Client: The target is a DUF952-domain-containing protein from Auriculariales: MADTAAQSPRFVYKLLSSAPPEPLQSSKPLVTALDEQDGFMHLSTALQVPKTLARFYSKDEFIWIVKIPFTGAFLEASKWDASSTGELFPHLYGDVAVDQEKDGWSIRKVKRAADEDWFKALDGASWLEF

The starting nanobody, numbered sequentially, is: QVQLQESGGGSVQAGGSLTLSCAASGYTRGIAVTGWFRQAPGKENEGVAAIGRLLGSTTYADSVKGRFTISRDNAKDTVYLRMNSLKPEDTAIYYCASRRFDRASGEESFYWGQGTQVTVSS

The two are predicted to dock like this:
Amino acid sequence: MADTAAQSPRFVYKLLSSAPPEPLQSSKPLVTALDEQDGFMHLSTALQVPKTLARFYSKDEFIWIVKIPFTGAFLEASKWDASSTGELFPHLYGDVAVDQEKDGWSIRKVKRAADEDWFKALDGASWLEF
Amino acid sequence: QVQLQESGGGSVQAGGSLTLSCAASGYTRGIAVTGWFRQAPGKENEGVAAIGRLLGSTTYADSVKGRFTISRDNAKDTVYLRMNSLKPEDTAIYYCASRRFDRASGEESFYWGQGTQVTVSS
Repeated sequence: MADTAAQSPRFVYKLLSSAPPEPLQSSKPLVTALDEQDGFMHLSTALQVPKTLARFYSKDEFIWIVKIPFTGAFLEASKWDASSTGELFPHLYGDVAVDQEKDGWSIRKVKRAADEDWFKALDGASWLEF
Repeated sequence: QVQLQESGGGSVQAGGSLTLSCAASGYTRGIAVTGWFRQAPGKENEGVAAIGRLLGSTTYADSVKGRFTISRDNAKDTVYLRMNSLKPEDTAIYYCASRRFDRASGEESFYWGQGTQVTVSS
């Protein structure tokens, strides 16, 4: 239904304030307190990452970003939901088995300079692919 | 809207077992927690057990720890309460309840079943 080419990026991203265990064997270790409270995993597209970090991770100097190929079982378990502004965000409903290396999932720790905003810190980040 | 349908209640002798079921239907997307409450005659409503959707984390009232087990089958949108070693004090109407929080609107929704009677005779 909402799975058109215009709404199907090649990757989605999970933002974490602490290092997830590696290797990942499922999506469960990525569940944050907010996700648990809401009943689904919050995800971001590449375009949504800087503003999500600016809004909800404004005090964090480090963040872990999990880059997830938006395909297969993960895509099938995901839905697009509107925020209060009407912007669509990807949400994962349920748990997904993962073979981190085989499935092409990657985890990157990102550090920003003191007082640098997240938009600046991520400027030119070619690894944030749509 | 979400509808919750309890089943599995009945009468049993002390020391016996029962399993309650709570089947959810309708718009169940975004329900984060489902649990059981009970109300015995002349007593206030008591939380019994709850289970989270994403992690399956469980909580139990102290009065039922070690005797009751809550579990979830997400494919069937059904939550179970297995009650072992039942005591007359467990006699109550048991209600299934679910919580949804819509972060976009800030609204919390709670859904309740009709209740199912559990009677434990000595």

Consultant: Every structure and outcome here is a computed prediction, and none comes from an assay.

Client: Do I to F at position 31, L to I at 54 and A to P at 104 strengthen the nanobody's binding?

Consultant: No, predicted binding weakens, and no reliable pose emerges. The original L54, in CDR2, rests against target V31, D35, G39 and F40. Branched isoleucine may fit there poorly, but any of the three replacements could be responsible.

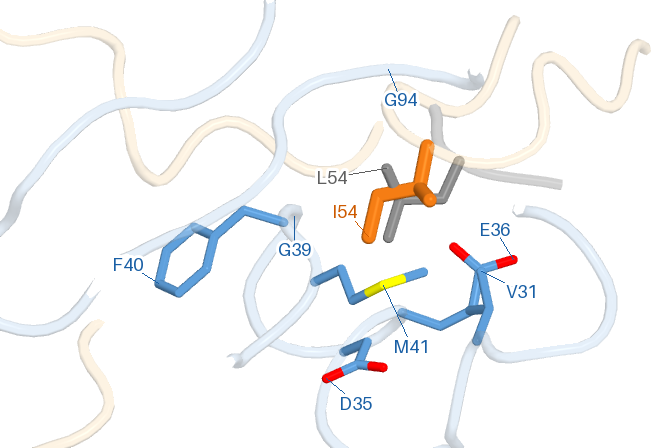
L to I at position 54 near target V31 and F40, with the old side chain gray, the new orange and target residues blue. Each close-up shows one of several predicted models, with close polar atoms joined by dashes; a bond that most other predictions lack is treated as absent in the text.

Client: Could G to H at position 30, A to H at 32 and R to Y at 103 boost affinity?

Consultant: No, they likely reduce it sharply, leaving the pose uncertain. Tyrosine cannot reproduce the salt bridge from R103 to target D38, and the histidines may crowd places where small CDR1 residues skim the target.

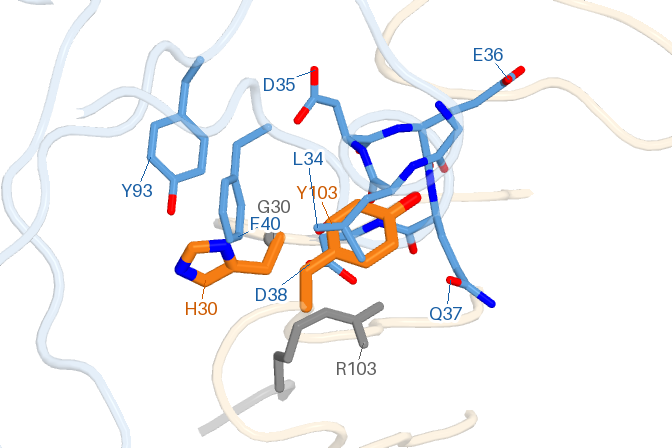
R to Y at position 103 and G to H at 30, laid onto the earlier pose near target D38 and Y93.

Client: Do I to R at position 31, L to I at 54 and L to F at 55 make a better binder?

Consultant: No, a far worse one in the model, with no trustworthy pose. Both original leucines touch target V31, so reshaping them together may spoil that hydrophobic contact.

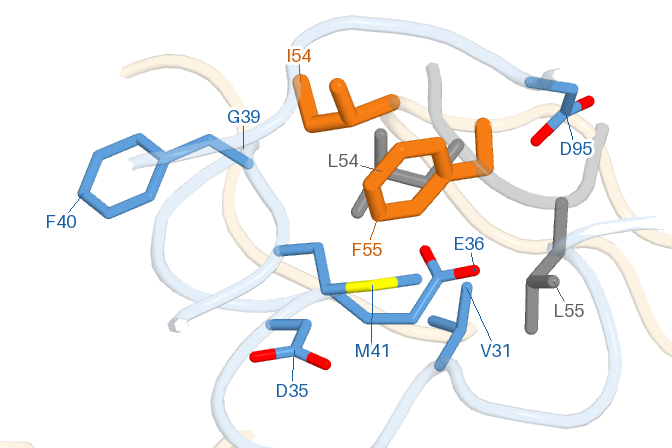
L to F at position 55 and L to I at 54, near target V31 and E36.

Client: Do L to W at position 54, L to R at 55 and A to Q at 104 render it less effective?

Consultant: Yes, much less by prediction, and its placement is unresolved. All three add bulk at existing contacts, including where A104 meets target S83 and S84, so crowding is plausible.

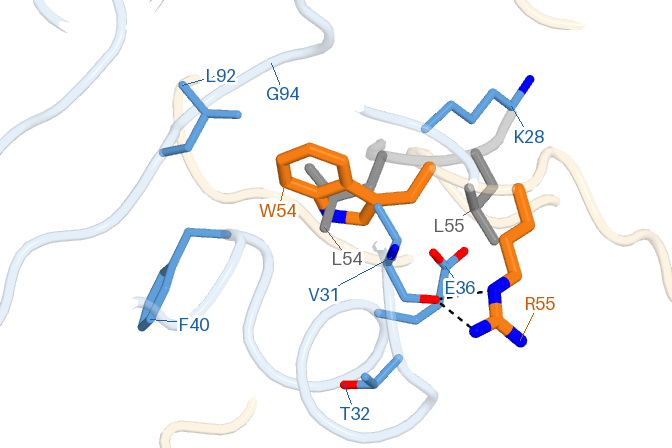
L to W at position 54 and L to R at 55, near target K28, V31 and F40.

Client: Do L to M at position 54, R to P at 103 and S to T at 109 bring stronger binding?

Consultant: Yes, binding is predicted to strengthen, and this variant becomes the running best. Flexible M54 keeps target V31, G39 and F40, trading D35 for E36 and M41. P103 gives up the salt bridge but lies against target F40, D81 and H91, with a backbone hydrogen bond to S84.

Nearby in CDR3, F101 gains target D38 and F40, and A104 bonds to the backbone of A82. Position 109 makes no lasting contact. Better packing around F40 may explain the gain, though no replacement can be credited alone.

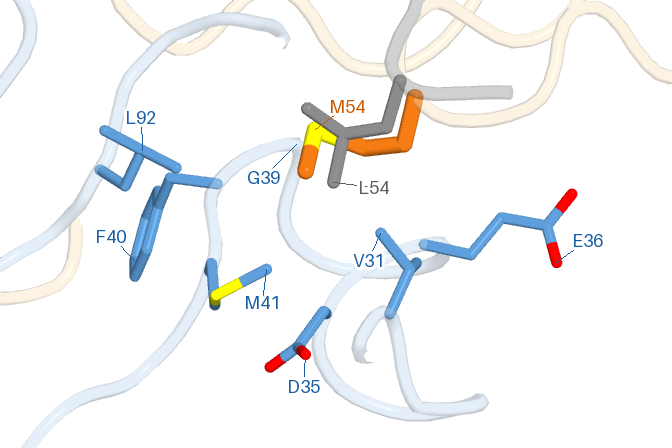
L to M at position 54, near target V31, F40 and M41.

Client: Could A to I at position 104 raise affinity?

Consultant: No, it likely lowers it. Isoleucine touches target A82 but loses alanine's backbone hydrogen bond to it, and P103 leaves target H91. The branched side chain probably pushes the loop off this strand.

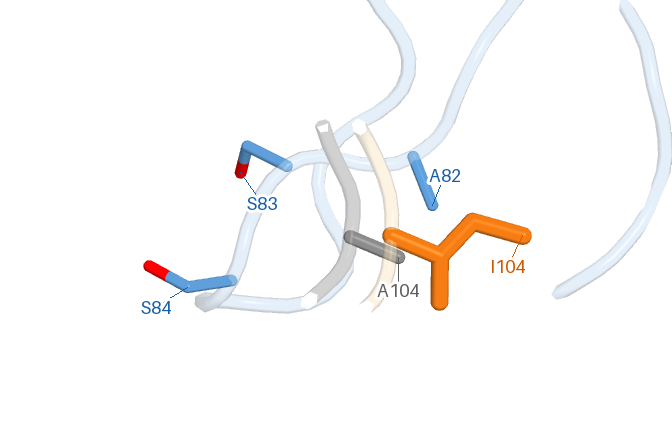
A to I at position 104, near target A82, S83 and S84.

Client: Does G to D at position 30 make a better binder?

Consultant: Yes, the model says so, and it becomes the running best. Glycine only grazes target Y93, whereas aspartate packs against it. Binder R29 and R53 gain hydrogen bonds to the backbones of target Y93 and G39, and M54 reaches D35. R29 also leaves the like-charged target K79, so relieved repulsion may contribute.

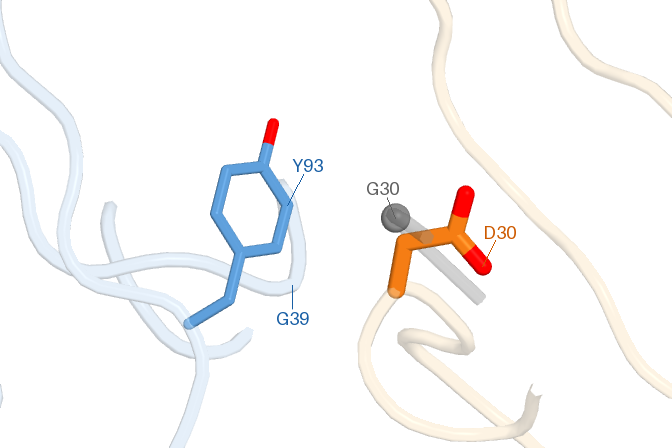
G to D at position 30, near target G39 and Y93.

Client: Do R to Y at position 29, S to T at 57 and E to N at 108 make it less effective?

Consultant: No, more effective in the prediction, and all three enter the running best. Y29 gives up arginine's bond to the backbone of target Y93, but packs against Y93 and K79 and hydrogen-bonds to K79. A neutral ring plausibly suits that lysine's surroundings, though this replacement is not isolated. T57 keeps serine's bonds to target E36, and position 108 has no stable contact.

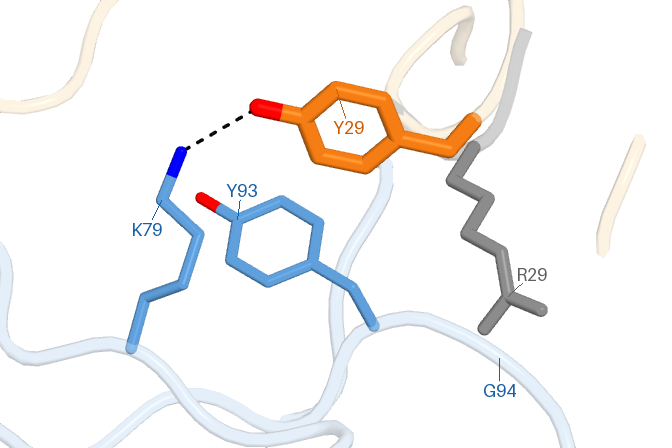
R to Y at position 29, near target K79 and Y93.

Client: Does L to R at position 55 give stronger binding than the running best?

Consultant: No, computed binding weakens. Arginine keeps leucine's contacts with target V31 and E36 and adds T32, so the contacts don't explain the loss. Perhaps V31 favors a nonpolar neighbor.

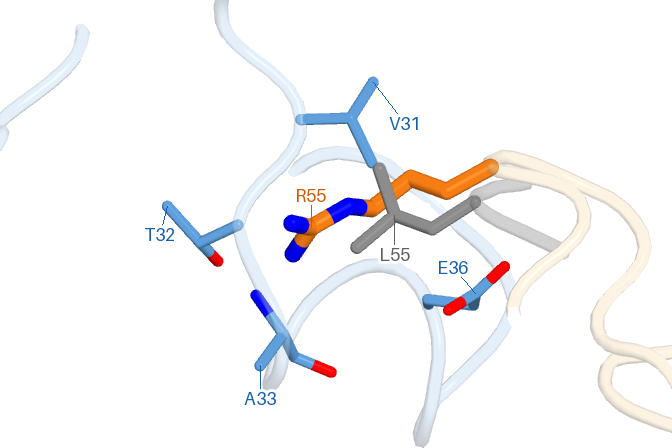
L to R at position 55, near target V31, T32 and E36.

Client: Could L to F at position 55, G to K at 56 and F to D at 101 boost affinity?

Consultant: No, a steep drop is expected, with no dependable pose. Aspartate removes the ring that covers target F40 and may repel D38. Lysine could also disturb the turn where G56 bonds to target E36.

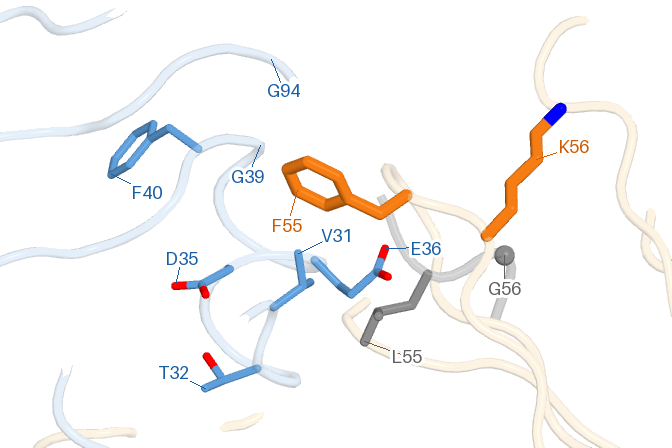
L to F at position 55 and G to K at 56, near target V31 and E36.

Client: Do Y to H at position 27, Y to E at 29 and A to H at 32 improve the binder?

Consultant: No, it is predicted to be far worse, without a credible pose. Y27 has no steady contact to lose, but glutamate removes the ring against target K79 and Y93, and histidine at 32 may crowd the target's E36 to G39 stretch.

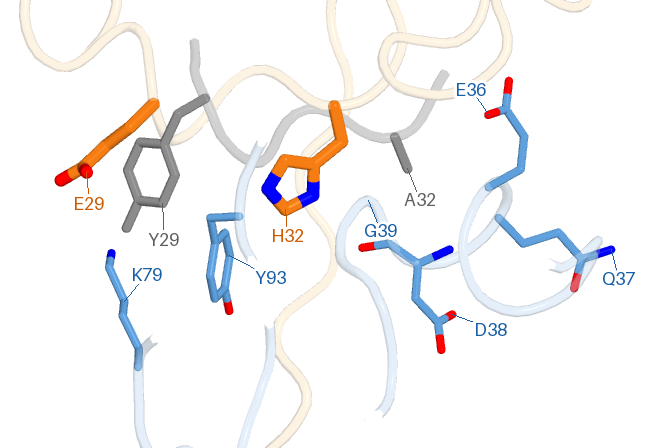
A to H at position 32 and Y to E at 29, near target D38, K79 and Y93.

Client: Do M to L at position 54, L to R at 55 and P to Y at 103 make it less effective?

Consultant: Yes, far less in the model, and the pose shifts. Positions 54 and 55 keep their contacts, but Y103 exchanges target F40, D81 and H91 for H42, and A104 loses A82. That suggests a dislodged CDR3, although R55 is also unfavorable alone.

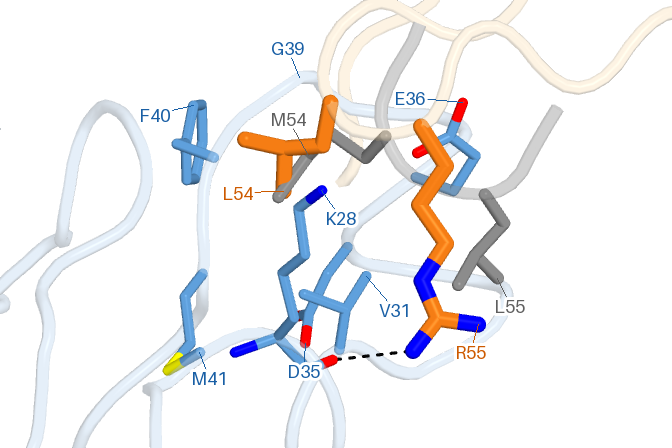
M to L at position 54 and L to R at 55, near target V31, E36 and F40.

Client: Do Y to K at position 29, M to L at 54 and T to R at 57 strengthen binding?

Consultant: No, predicted binding falls. K29 loses target K79 and only brushes Y93, while L54 loses E36. R57 forms a salt bridge with target E36, but the backbone bonds to it from positions 55 to 57 disappear. One charge pair apparently cannot repay these losses.

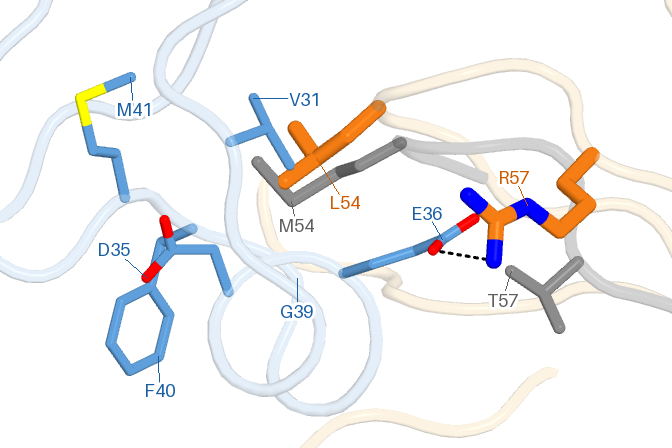
M to L at position 54 and T to R at 57, near target E36 and F40.

Client: Could G to L at position 56, R to A at 99 and F to Q at 101 increase affinity?

Consultant: No, it likely falls greatly, and no pose is convincing. Alanine cannot make the hydrogen bond from R99 to the backbone of target Q37, and glutamine lacks the ring that meets F40. Leucine may also strain the CDR2 turn.

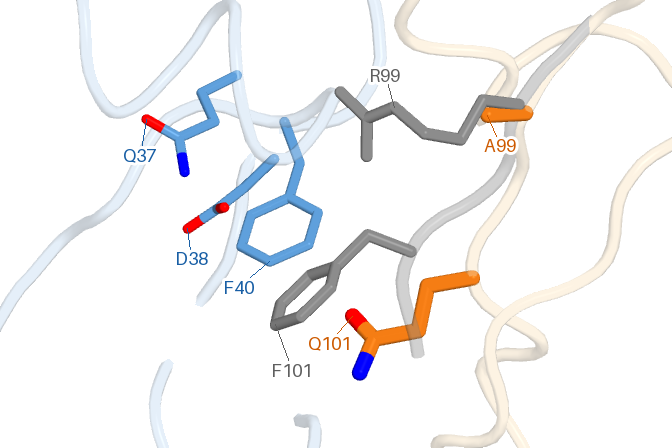
F to Q at position 101 and R to A at 99, laid onto the earlier pose near target Q37, D38 and F40.

Client: Do A to Y at position 32, L to N at 55 and P to S at 103 make a better binder?

Consultant: No, a much worse one by computation, with uncertain placement. Polar residues replace nonpolar ones against target V31 and F40, serine may loosen CDR3, and tyrosine may be too large at 32.

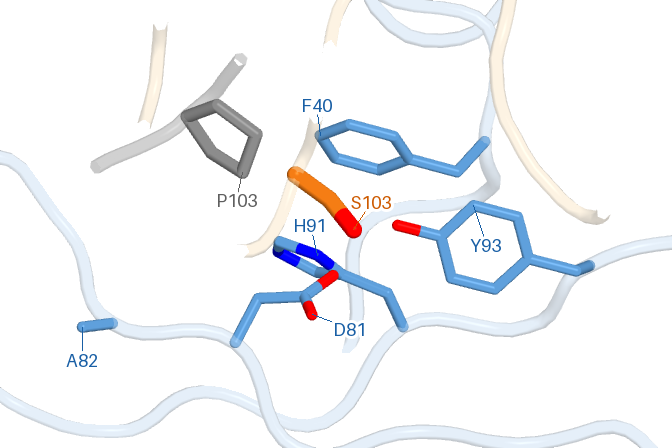
P to S at position 103, laid onto the earlier pose near target F40, D81 and H91.

Client: Do D to N at position 30, G to I at 56 and F to S at 101 reduce its effectiveness?

Consultant: Yes, severely in the prediction, leaving no reliable pose. Asparagine preserves the shape that meets target Y93, so losing glycine beside E36 or the ring against F40 seems the likelier cause. These two positions always change together, so their effects cannot be separated.

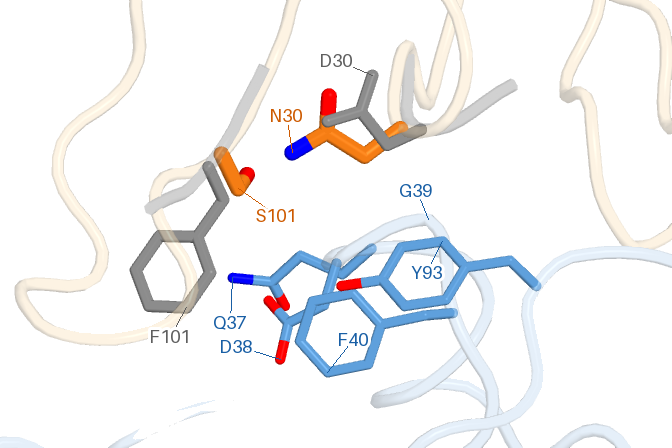
F to S at position 101 and D to N at 30, near target D38, F40 and Y93.

Client: Does M to Y at position 54 bring stronger binding than the running best?

Consultant: No, modelled binding weakens greatly. Tyrosine keeps target V31, G39 and F40 and adds hydrogen bonds, including to the backbones of M41, L92 and G94. However, binder R53 loses its bond to target G39, and G56 and T57 lose their backbone bonds to E36. The rigid ring seems to gain contacts by displacing its own loop.

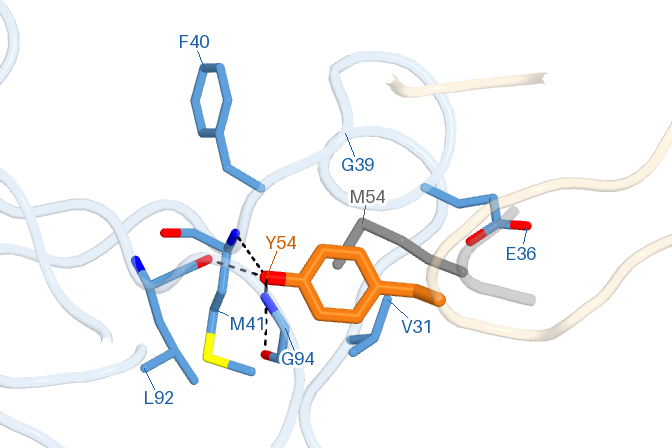
M to Y at position 54, near target M41, L92 and G94.

Client: Which design is best overall?

Consultant: The variant with Y29, D30, M54, T57, P103, N108 and T109, predicted to bind far better than the start and with a confident interface: QVQLQESGGGSVQAGGSLTLSCAASGYTYDIAVTGWFRQAPGKENEGVAAIGRMLGTTTYADSVKGRFTISRDNAKDTVYLRMNSLKPEDTAIYYCASRRFDPASGENTFYWGQGTQVTVSS

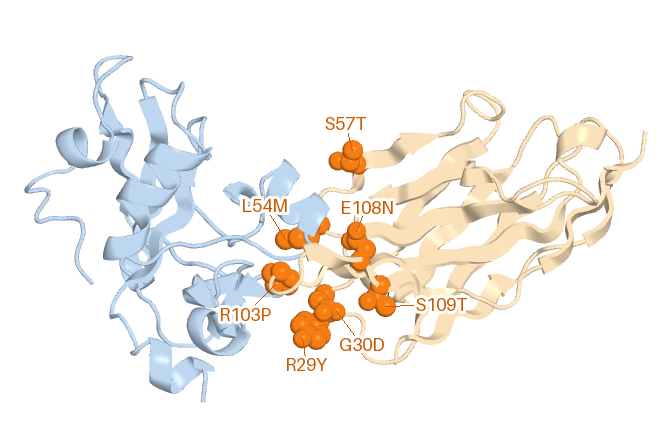
The final complex, with the target pale blue, the binder pale orange and side chains differing from the start as orange spheres.

Client: What does this target want from a binder?

Consultant: The predictions favor nonpolar packing around target V31 and F40, from flexible M54, aliphatic L55, aromatic F101 and compact P103. They favor hydrogen bonds to target E36 from the backbone of positions 55 to 57 and the hydroxyl of T57, with R53 and R99 reaching the backbones of G39 and Q37. Target K79 and Y93 suit a neutral aromatic at 29, with aspartate at 30, while a small residue at 104 preserves the backbone bond to A82.

Single replacements argue against tyrosine at 54, arginine at 55 and isoleucine at 104. Grouped ones suggest, less firmly, avoiding bulk at 32 and 56 and polar residues at 101. Added contacts are not favored when they cost the loops their backbone hydrogen bonds.